A leucine in a loop, close to a pair of small glycines, marks the site considered here on the dinitrogenase iron-molybdenum cofactor protein from Bacillota. The sequence used may represent just one domain of that protein.

The target sequence was: MMKIAVAAEGDKVSLHFGKCPEFRVFHVEGGKVQALETLRNPGDEPGAIPDFLAEHGVSVVIAGGMGPRAEKLLKDSGIQVVTGVLGPVEDIVKSYLEGSL

The starting design, a 91-residue minibinder, was: NEEEEDPGLAPEDRMTLDQVKEFLANVLLSARQLFEKHRGSKKGRAEVKELLKAVIDAYKEDIREYITNPRKKRRALDMVDKGYAEVMAAN

A model of the two together, with the target as the first chain:
């Protein structure tokens, strides 16, 4: 079981990891999405979001953009970080699972 | 390398030029894929253009915040502007 968190605004990947309204967390097993969980952004205190996602057992974070401190904190927690991603959340998760992201 | 050091920023708050290059490669690839998906749709392509501009503008603000060395900042902004212009000219 792995968890993929996508910084989301509506149906699209959010431009900003730290300012997105929510994270859509996809629970994946055997290359297939088994469940979807929506987590509200806990706030923008330094380190709060990376700690929050790590505590939820997130393995991968996908966002449009992200500051260098957040990126370092996520990576230091063993979380894969993918930035520079645009478009519908569902398309992006599919592409990630297919190895084309 | 003192030339790339960013005065006033702790090391963990500094954006590297390699991070800028990686982000730019990813976002331009993502944009090209979206333009292809909306080939033949004037409305769809216009929406991709708006999205790309928004993410590029947001990232340029990150560059301004996380790079304080003037030469490094100018170089980072120029790379982003060039990549953006190339994708827009092709689409």
């Amino acid at each position: 079981m792995m968890k993929i968190a996508v910084a989301a605004e509506g149906d699209k990947v959010s431009l900003h990891f730290g300012k997105c309204p929510e994270f859509r967390v996809f629970h994946v097993e055997g290359g297939k999405v088994q469940a979807l969980e929506t987590l509200r952004n806990p706030g923008d205190e330094p380190g709060a979001i990376p700690d929050f996602l790590a505590e939820h057992g997130v393995s991968v974070v996908i966002a449009g953009g992200m500051g260098p401190r957040a990126e370092k904190l996520l990576k230091d927690s063993g979380i894969q970080v993918v930035t520079g991603v645009l478009g519908p959340v569902e398309d992006i998760v599919k592409s990630y699972l297919e190895g084309s992201l | 390398n003192e030339e790339e050091e960013d005065p006033g920023l702790a090391p963990e708050d500094r954006m590297t030029l390699d991070q800028v290059k990686e982000f730019l490669a990813n976002v331009l690839l993502s944009a090209r894929q979206l333009f292809e998906k909306h080939r033949g749709s004037k409305k769809g392509r216009a929406e991709v253009k708006e999205l790309l501009k928004a993410v590029i503008d947001a990232y340029k603000e990150d560059i301004r915040e996380y790079i304080t060395n003037p030469r490094k900042k100018r170089r980072a902004l120029d790379m982003v502007d060039k990549g953006y212009a190339e994708v827009m000219a092709a689409n």

All structures and binding outcomes described here came from computer prediction, and none were measured.

That leucine was the target's Leu86. The binder's first helix lay along the target stretch from Thr83 to Gly87, its second helix reached Leu15, Leu86 and Pro68, and an acidic binder loop met Arg69. Every change was made in the binder, and each design was built from and compared with the best so far, the incumbent.

## Design 1: positions 12 and 37

E12N + K37L reduced predicted binding. In the binder's loop, Glu12 had formed a salt bridge with the target's Arg69. Asn12 kept the backbone hydrogen bond to that arginine but had no charge to pair with it. On the first helix, Leu37 hardly reached the target's Asp91, which Lys37 had held in a salt bridge. Either lost charge pair could have been responsible.

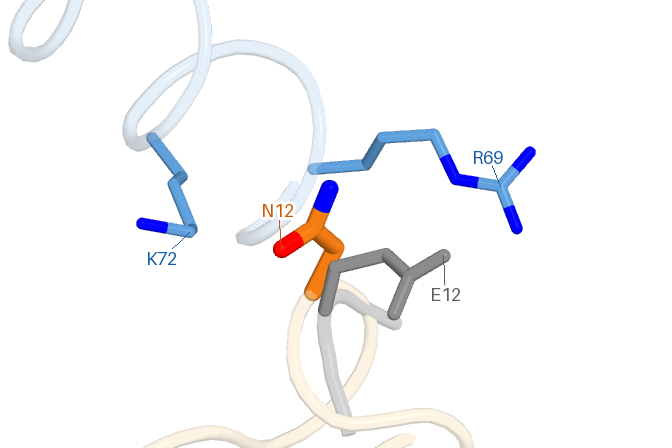
E12N is shown beside the target's Arg69 and Lys72, with the old side chain gray, the new one orange and target residues blue. In every panel, a dashed line is a polar contact in that particular model; the text follows the consensus of the predictions, so the two can differ.

## Design 2: positions 23 and 26

With F23T + N26Q, both on the first helix, predicted binding was reduced. Phe23 had lain against the target's Thr83 and Gly84, whereas Thr23 hydrogen-bonded to Thr83 and left Gly84. The longer Gln26 touched Val82 through Val85 but gave up Asn26's hydrogen bond to the Thr83 backbone. The binder's Ser30 also lost its bond to the backbone of target Leu86, suggesting a looser fit along the helix.

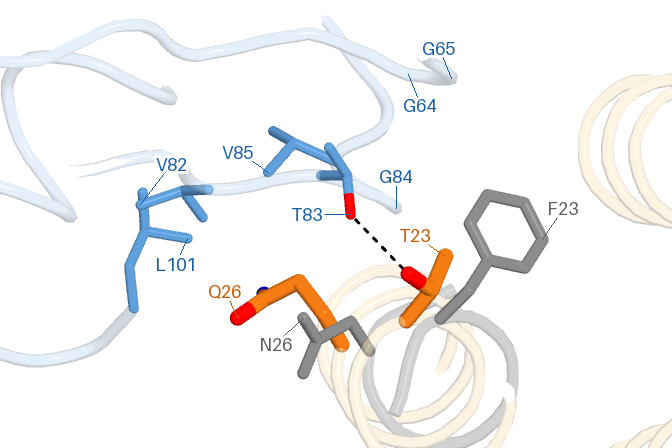
F23T and N26Q are shown with target residues including Val82, Thr83, Gly84 and Val85.

## Design 3: positions 13 and 23

D13W + F23H also reduced predicted binding. Trp13 rested on the target's Arg69 in place of Asp13's salt bridge, and the neighboring Glu12 lost its salt bridge too. His23, like threonine before it, hydrogen-bonded to target Thr83 but left Gly84. A glycine leaves backbone exposed for a flat ring to cover, which phenylalanine may have done better.

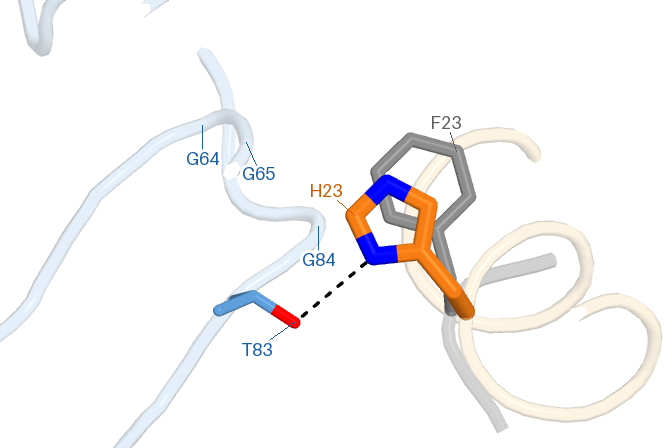
F23H is shown with the target's Gly64, Gly65, Thr83 and Gly84.

## Design 4: positions 23, 30 and 55

F23Q + S30T + V55E sharply reduced predicted binding. The binder could no longer be placed reliably, so there were no new contacts to read. Val55, on the second helix, had sat against the target's Leu15 and Leu86, and a carboxylate there would plausibly be costly to bury. The Phe23 ring was gone as well, however, and Ser30 at target Leu86 had been altered, so the cause stayed open.

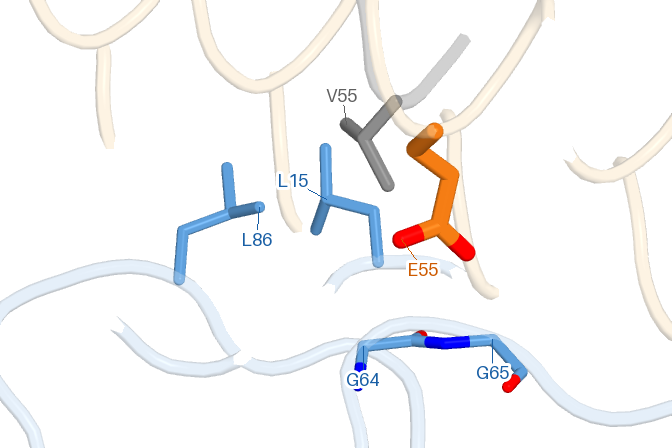
V55E is shown with the target's Leu15, Gly64, Gly65 and Leu86.

## Design 5: positions 12 and 13

After E12P + D13N, predicted binding was greatly reduced. Pro12 made no lasting contact with the target, losing Glu12's salt bridge and backbone hydrogen bond to Arg69. Proline has no backbone NH and restricts a loop's shape, and either property could have mattered. Asn13 hydrogen-bonded to the Arg69 backbone, but neither position now offered the arginine a negative charge.

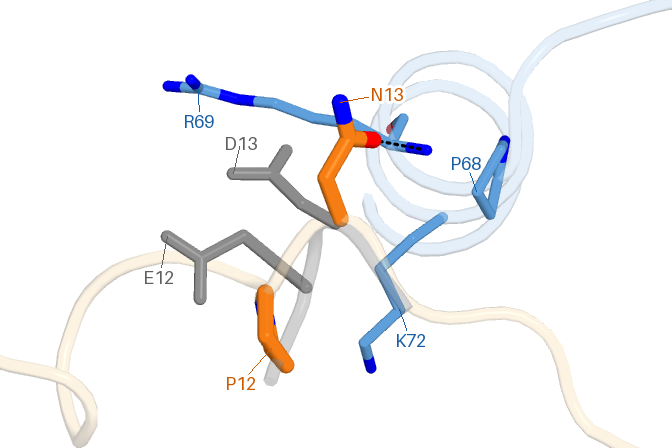
E12P and D13N are shown near the target's Pro68, Arg69 and Lys72.

## Design 6: positions 12 and 66

E12K + Y66I reduced predicted binding severely and left the binder's position uncertain. In the incumbent's arrangement, Lys12 would have faced the target's Arg69 and Lys72, presumably turning attraction into repulsion. Ile66, on the second helix, removed the aromatic ring that had rested on target Gly67 and Pro68.

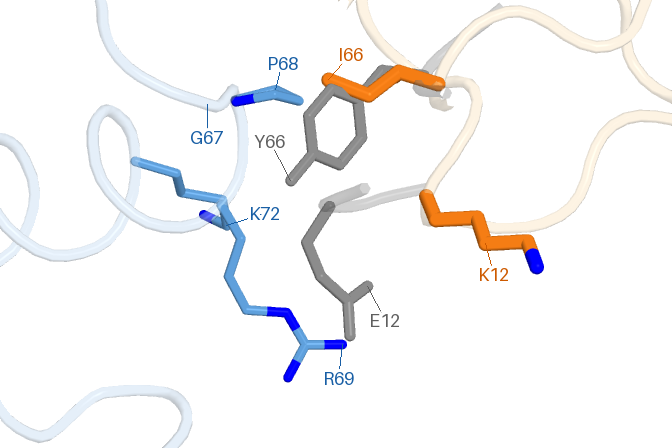
E12K and Y66I are laid onto the earlier design's pose, beside the target's Gly67, Pro68, Arg69 and Lys72.

## Design 7: positions 58 and 66

A58V + Y66F improved predicted binding. On the second helix, Ala58 had only grazed the target's His16, while the larger Val58 settled against both Leu15 and His16. Phe66 left target Gly67 but kept a ring on Pro68, which the binder's Met15 now touched too. Added nonpolar contact was a plausible explanation, though neither change was tested alone. This design became the incumbent.

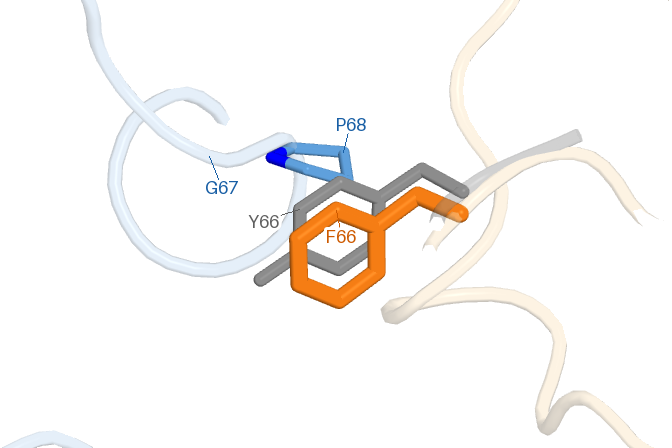
Y66F is shown with the target's Gly67 and Pro68.

## Design 8: positions 30, 51 and 55

With S30T + L51E + V55H, predicted binding was improved. Thr30 preserved serine's hydrogen bond to the backbone of target Leu86 and, with its extra methyl group, also reached Val85 and Ile92. On the second helix, Glu51 stayed against Leu86 as leucine had, while adding a salt bridge to target Lys12. His55 retained valine's contacts with Leu15, Gly64 and Leu86.

The binder's Leu52 also came onto Leu86, although Met15 left the target's Pro68. All three changes were carried forward. S30T had been part of design 4, so that loss probably arose from its companions.

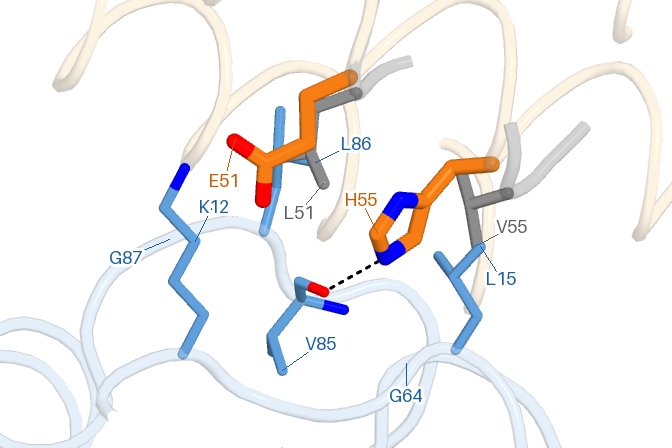
L51E and V55H are shown with target residues including Lys12, Leu15, Gly64 and Leu86.

## Design 9: positions 26, 30 and 37

N26H + T30V + K37R greatly reduced predicted binding. Valine resembles threonine in shape but lacks the hydroxyl, and Val30 lost the hydrogen bond to target Leu86 along with the contacts to Val85 and Ile92. His26 still bonded to the target backbone but lost Asn26's packing on Gly84 and Leu101. Arg37 only brushed Asp91, so keeping the positive charge had not preserved the salt bridge.

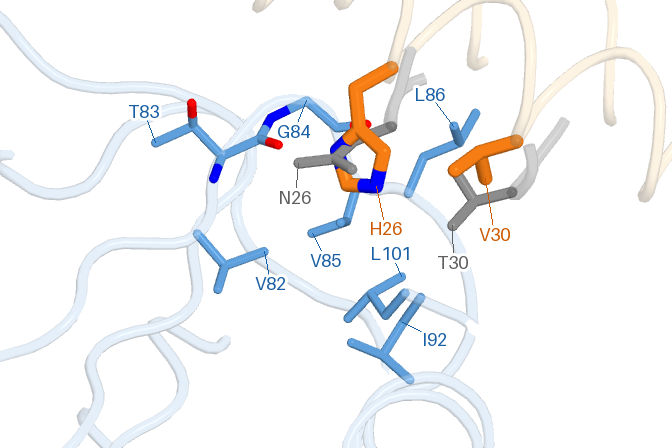
N26H and T30V are shown with the target's Val82 through Leu86, Ile92 and Leu101.

## Design 10: positions 37 and 51

Under K37Y + E51I, predicted binding was much reduced, and the binder shifted to a different pose. Tyr37 found no stable partner, and Ile51 lay on the target's Gly84 and Leu86. The salt bridges to target Asp91 and Lys12 were both gone, which suggested that they had helped set the binder's orientation.

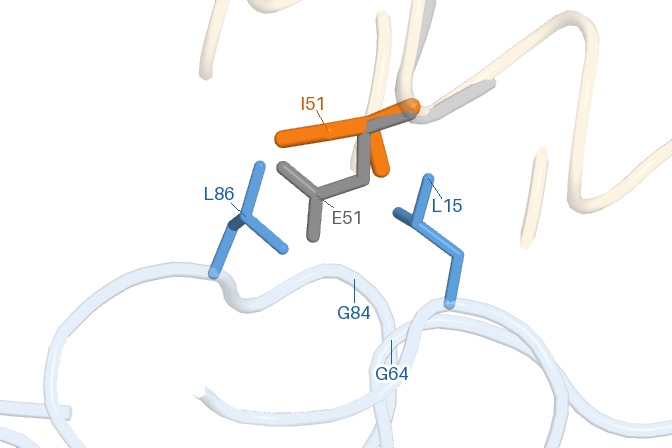
E51I is shown with the target's Leu15, Gly64, Gly84 and Leu86, the old binder laid onto the new pose.

## Design 11: positions 22, 23 and 52

E22V + F23Y + L52K reduced predicted binding by a wide margin. Val22 removed a negative charge that had sat close to the target's Glu71, but made no steady contact itself. Tyr23 kept the contacts with Thr83 and Gly84, and Lys52 stayed on Leu86. A charge beside that leucine may have been unfavorable, and the binder's Thr30 slipped off target Ile92, but the contacts did not fully explain so large a loss.

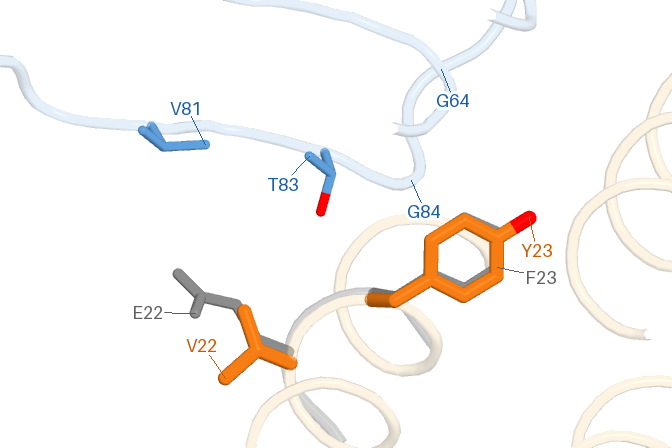
E22V and F23Y are shown with the target's Gly64, Val81, Thr83 and Gly84.

## Design 12: positions 52 and 66

L52F + F66H improved predicted binding. The partners of both positions stayed the same, with Phe52 on the target's Leu86 and His66 on Pro68, while the binder's Val58 lost touch with target His16. The contacts therefore gave no clear reason for the gain, though phenylalanine may have covered Leu86 more fully. This design took over as incumbent.

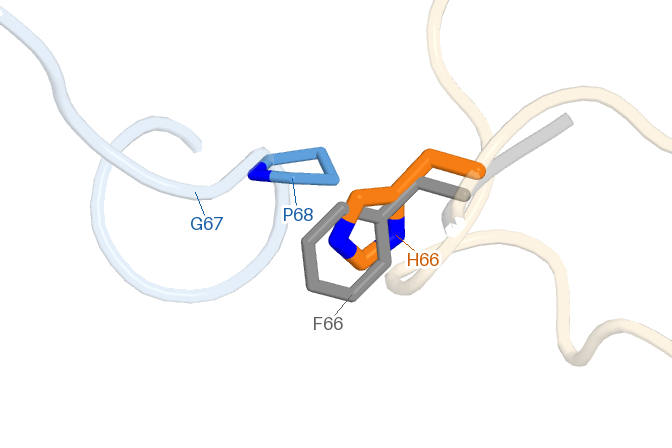
F66H is shown with the target's Gly67 and Pro68.

## Design 13: positions 23 and 52

With F23K + F52Y, predicted binding was reduced. Lys23 still lay on the target's Thr83 and Gly84, and Tyr52 on Leu86, but the binder's His55 lost a hydrogen bond it had been making to the backbone of target Val85. Both changes put polar groups where phenylalanines had been, which may have disturbed the local packing.

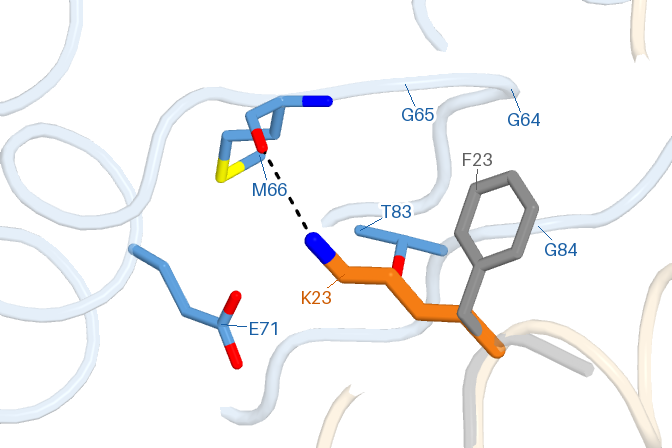
F23K is shown with target residues including Glu71, Thr83 and Gly84.

## Design 14: positions 13 and 54

D13N + A54R left predicted binding essentially unchanged, and the incumbent stayed. Asn13 gave up the salt bridge and only skimmed the target's Pro68 and Arg69. Arg54, like alanine before it, hardly met target Leu15. The charge at position 13 thus seemed dispensable while Glu12 remained, pointing to proline as the likelier problem in design 5.

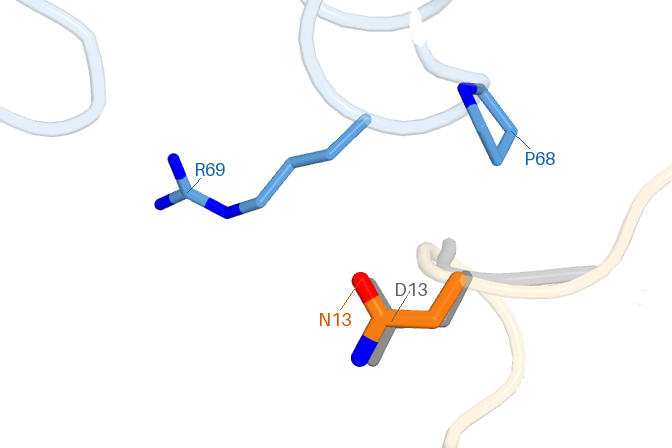
D13N is shown with the target's Pro68 and Arg69.

## Design 15: positions 13, 23 and 37

D13L + F23P + K37E reduced predicted binding steeply, and the binder adopted another pose. Leu13 scarcely reached the target's Arg69. Pro23, a residue that tends to disrupt helices, left Thr83 and Gly84 for glancing contact with Pro68 and Glu71. Glu37 had no steady partner and may have been repelled by target Asp91, which lysine had attracted.

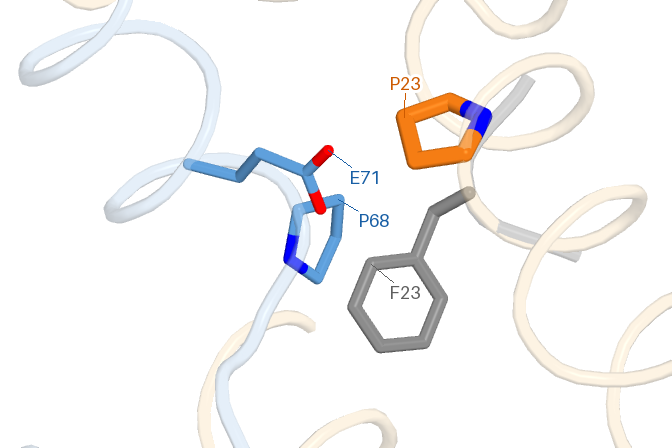
F23P is shown near the target's Pro68 and Glu71, with the old binder laid onto the new pose.

## Design 16: positions 34 and 52

Following L34M + F52Y, predicted binding was greatly reduced. On the first helix, Leu34 had covered the target's Leu86 and Gly87, whereas Met34 merely grazed Pro88. Tyr52 remained on Leu86, but the binder's Thr30 lost its hydrogen bond and packing there, as well as its contact with Ile92. Since F52Y had accompanied a smaller loss in design 13, methionine was the stronger suspect, though it was never isolated.

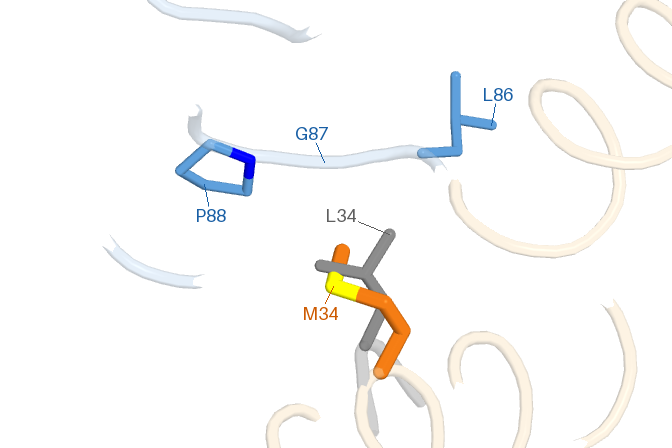
L34M is shown with the target's Leu86, Gly87 and Pro88.

## What the target asked of a binder

The best design overall was design 12, which differed from the start by S30T + L51E + L52F + V55H + A58V + Y66H. Its predicted binding was greatly improved over the start, and its interface was modelled with confidence.

Its sequence was: NEEEEDPGLAPEDRMTLDQVKEFLANVLLTARQLFEKHRGSKKGRAEVKEEFKAHIDVYKEDIREHITNPRKKRRALDMVDKGYAEVMAAN

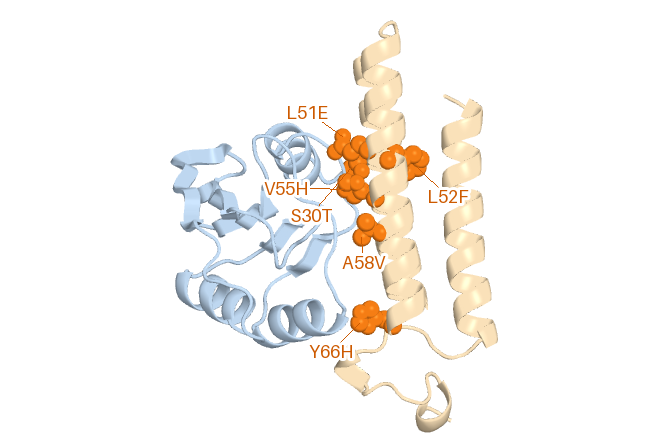
The final complex is shown with the target pale blue, the binder pale orange and the side chains that differ from the start as orange spheres.

Because changes always came in groups, the preferences of single positions remained inferences. The predictions favored surrounding the target's Leu86 with the binder's Thr30, Leu34, Glu51, Phe52 and His55, with Val58 on the nearby Leu15. They also favored hydrogen bonds to the exposed target backbone, from Asn26 to Thr83, Val27 to Gly84, His55 to Val85 and Thr30 to Leu86.

Rings suited two other places: phenylalanine at binder position 23 over the target's Thr83 and Gly84, and histidine or another aromatic at position 66 on Pro68. Around this core, the predictions favored complementary charges, with the binder's Glu12 at Arg69, Lys37 at Asp91 and Glu51 at Lys12. Positions 13 and 54 appeared more forgiving.

Predicted binding was reduced in every design that replaced Glu12, Phe23, Asn26, Leu34 or Lys37. The predictions also argued against losing the hydroxyl at position 30, placing lysine or tyrosine at 52 or glutamate at 55, and putting proline at 12 or 23.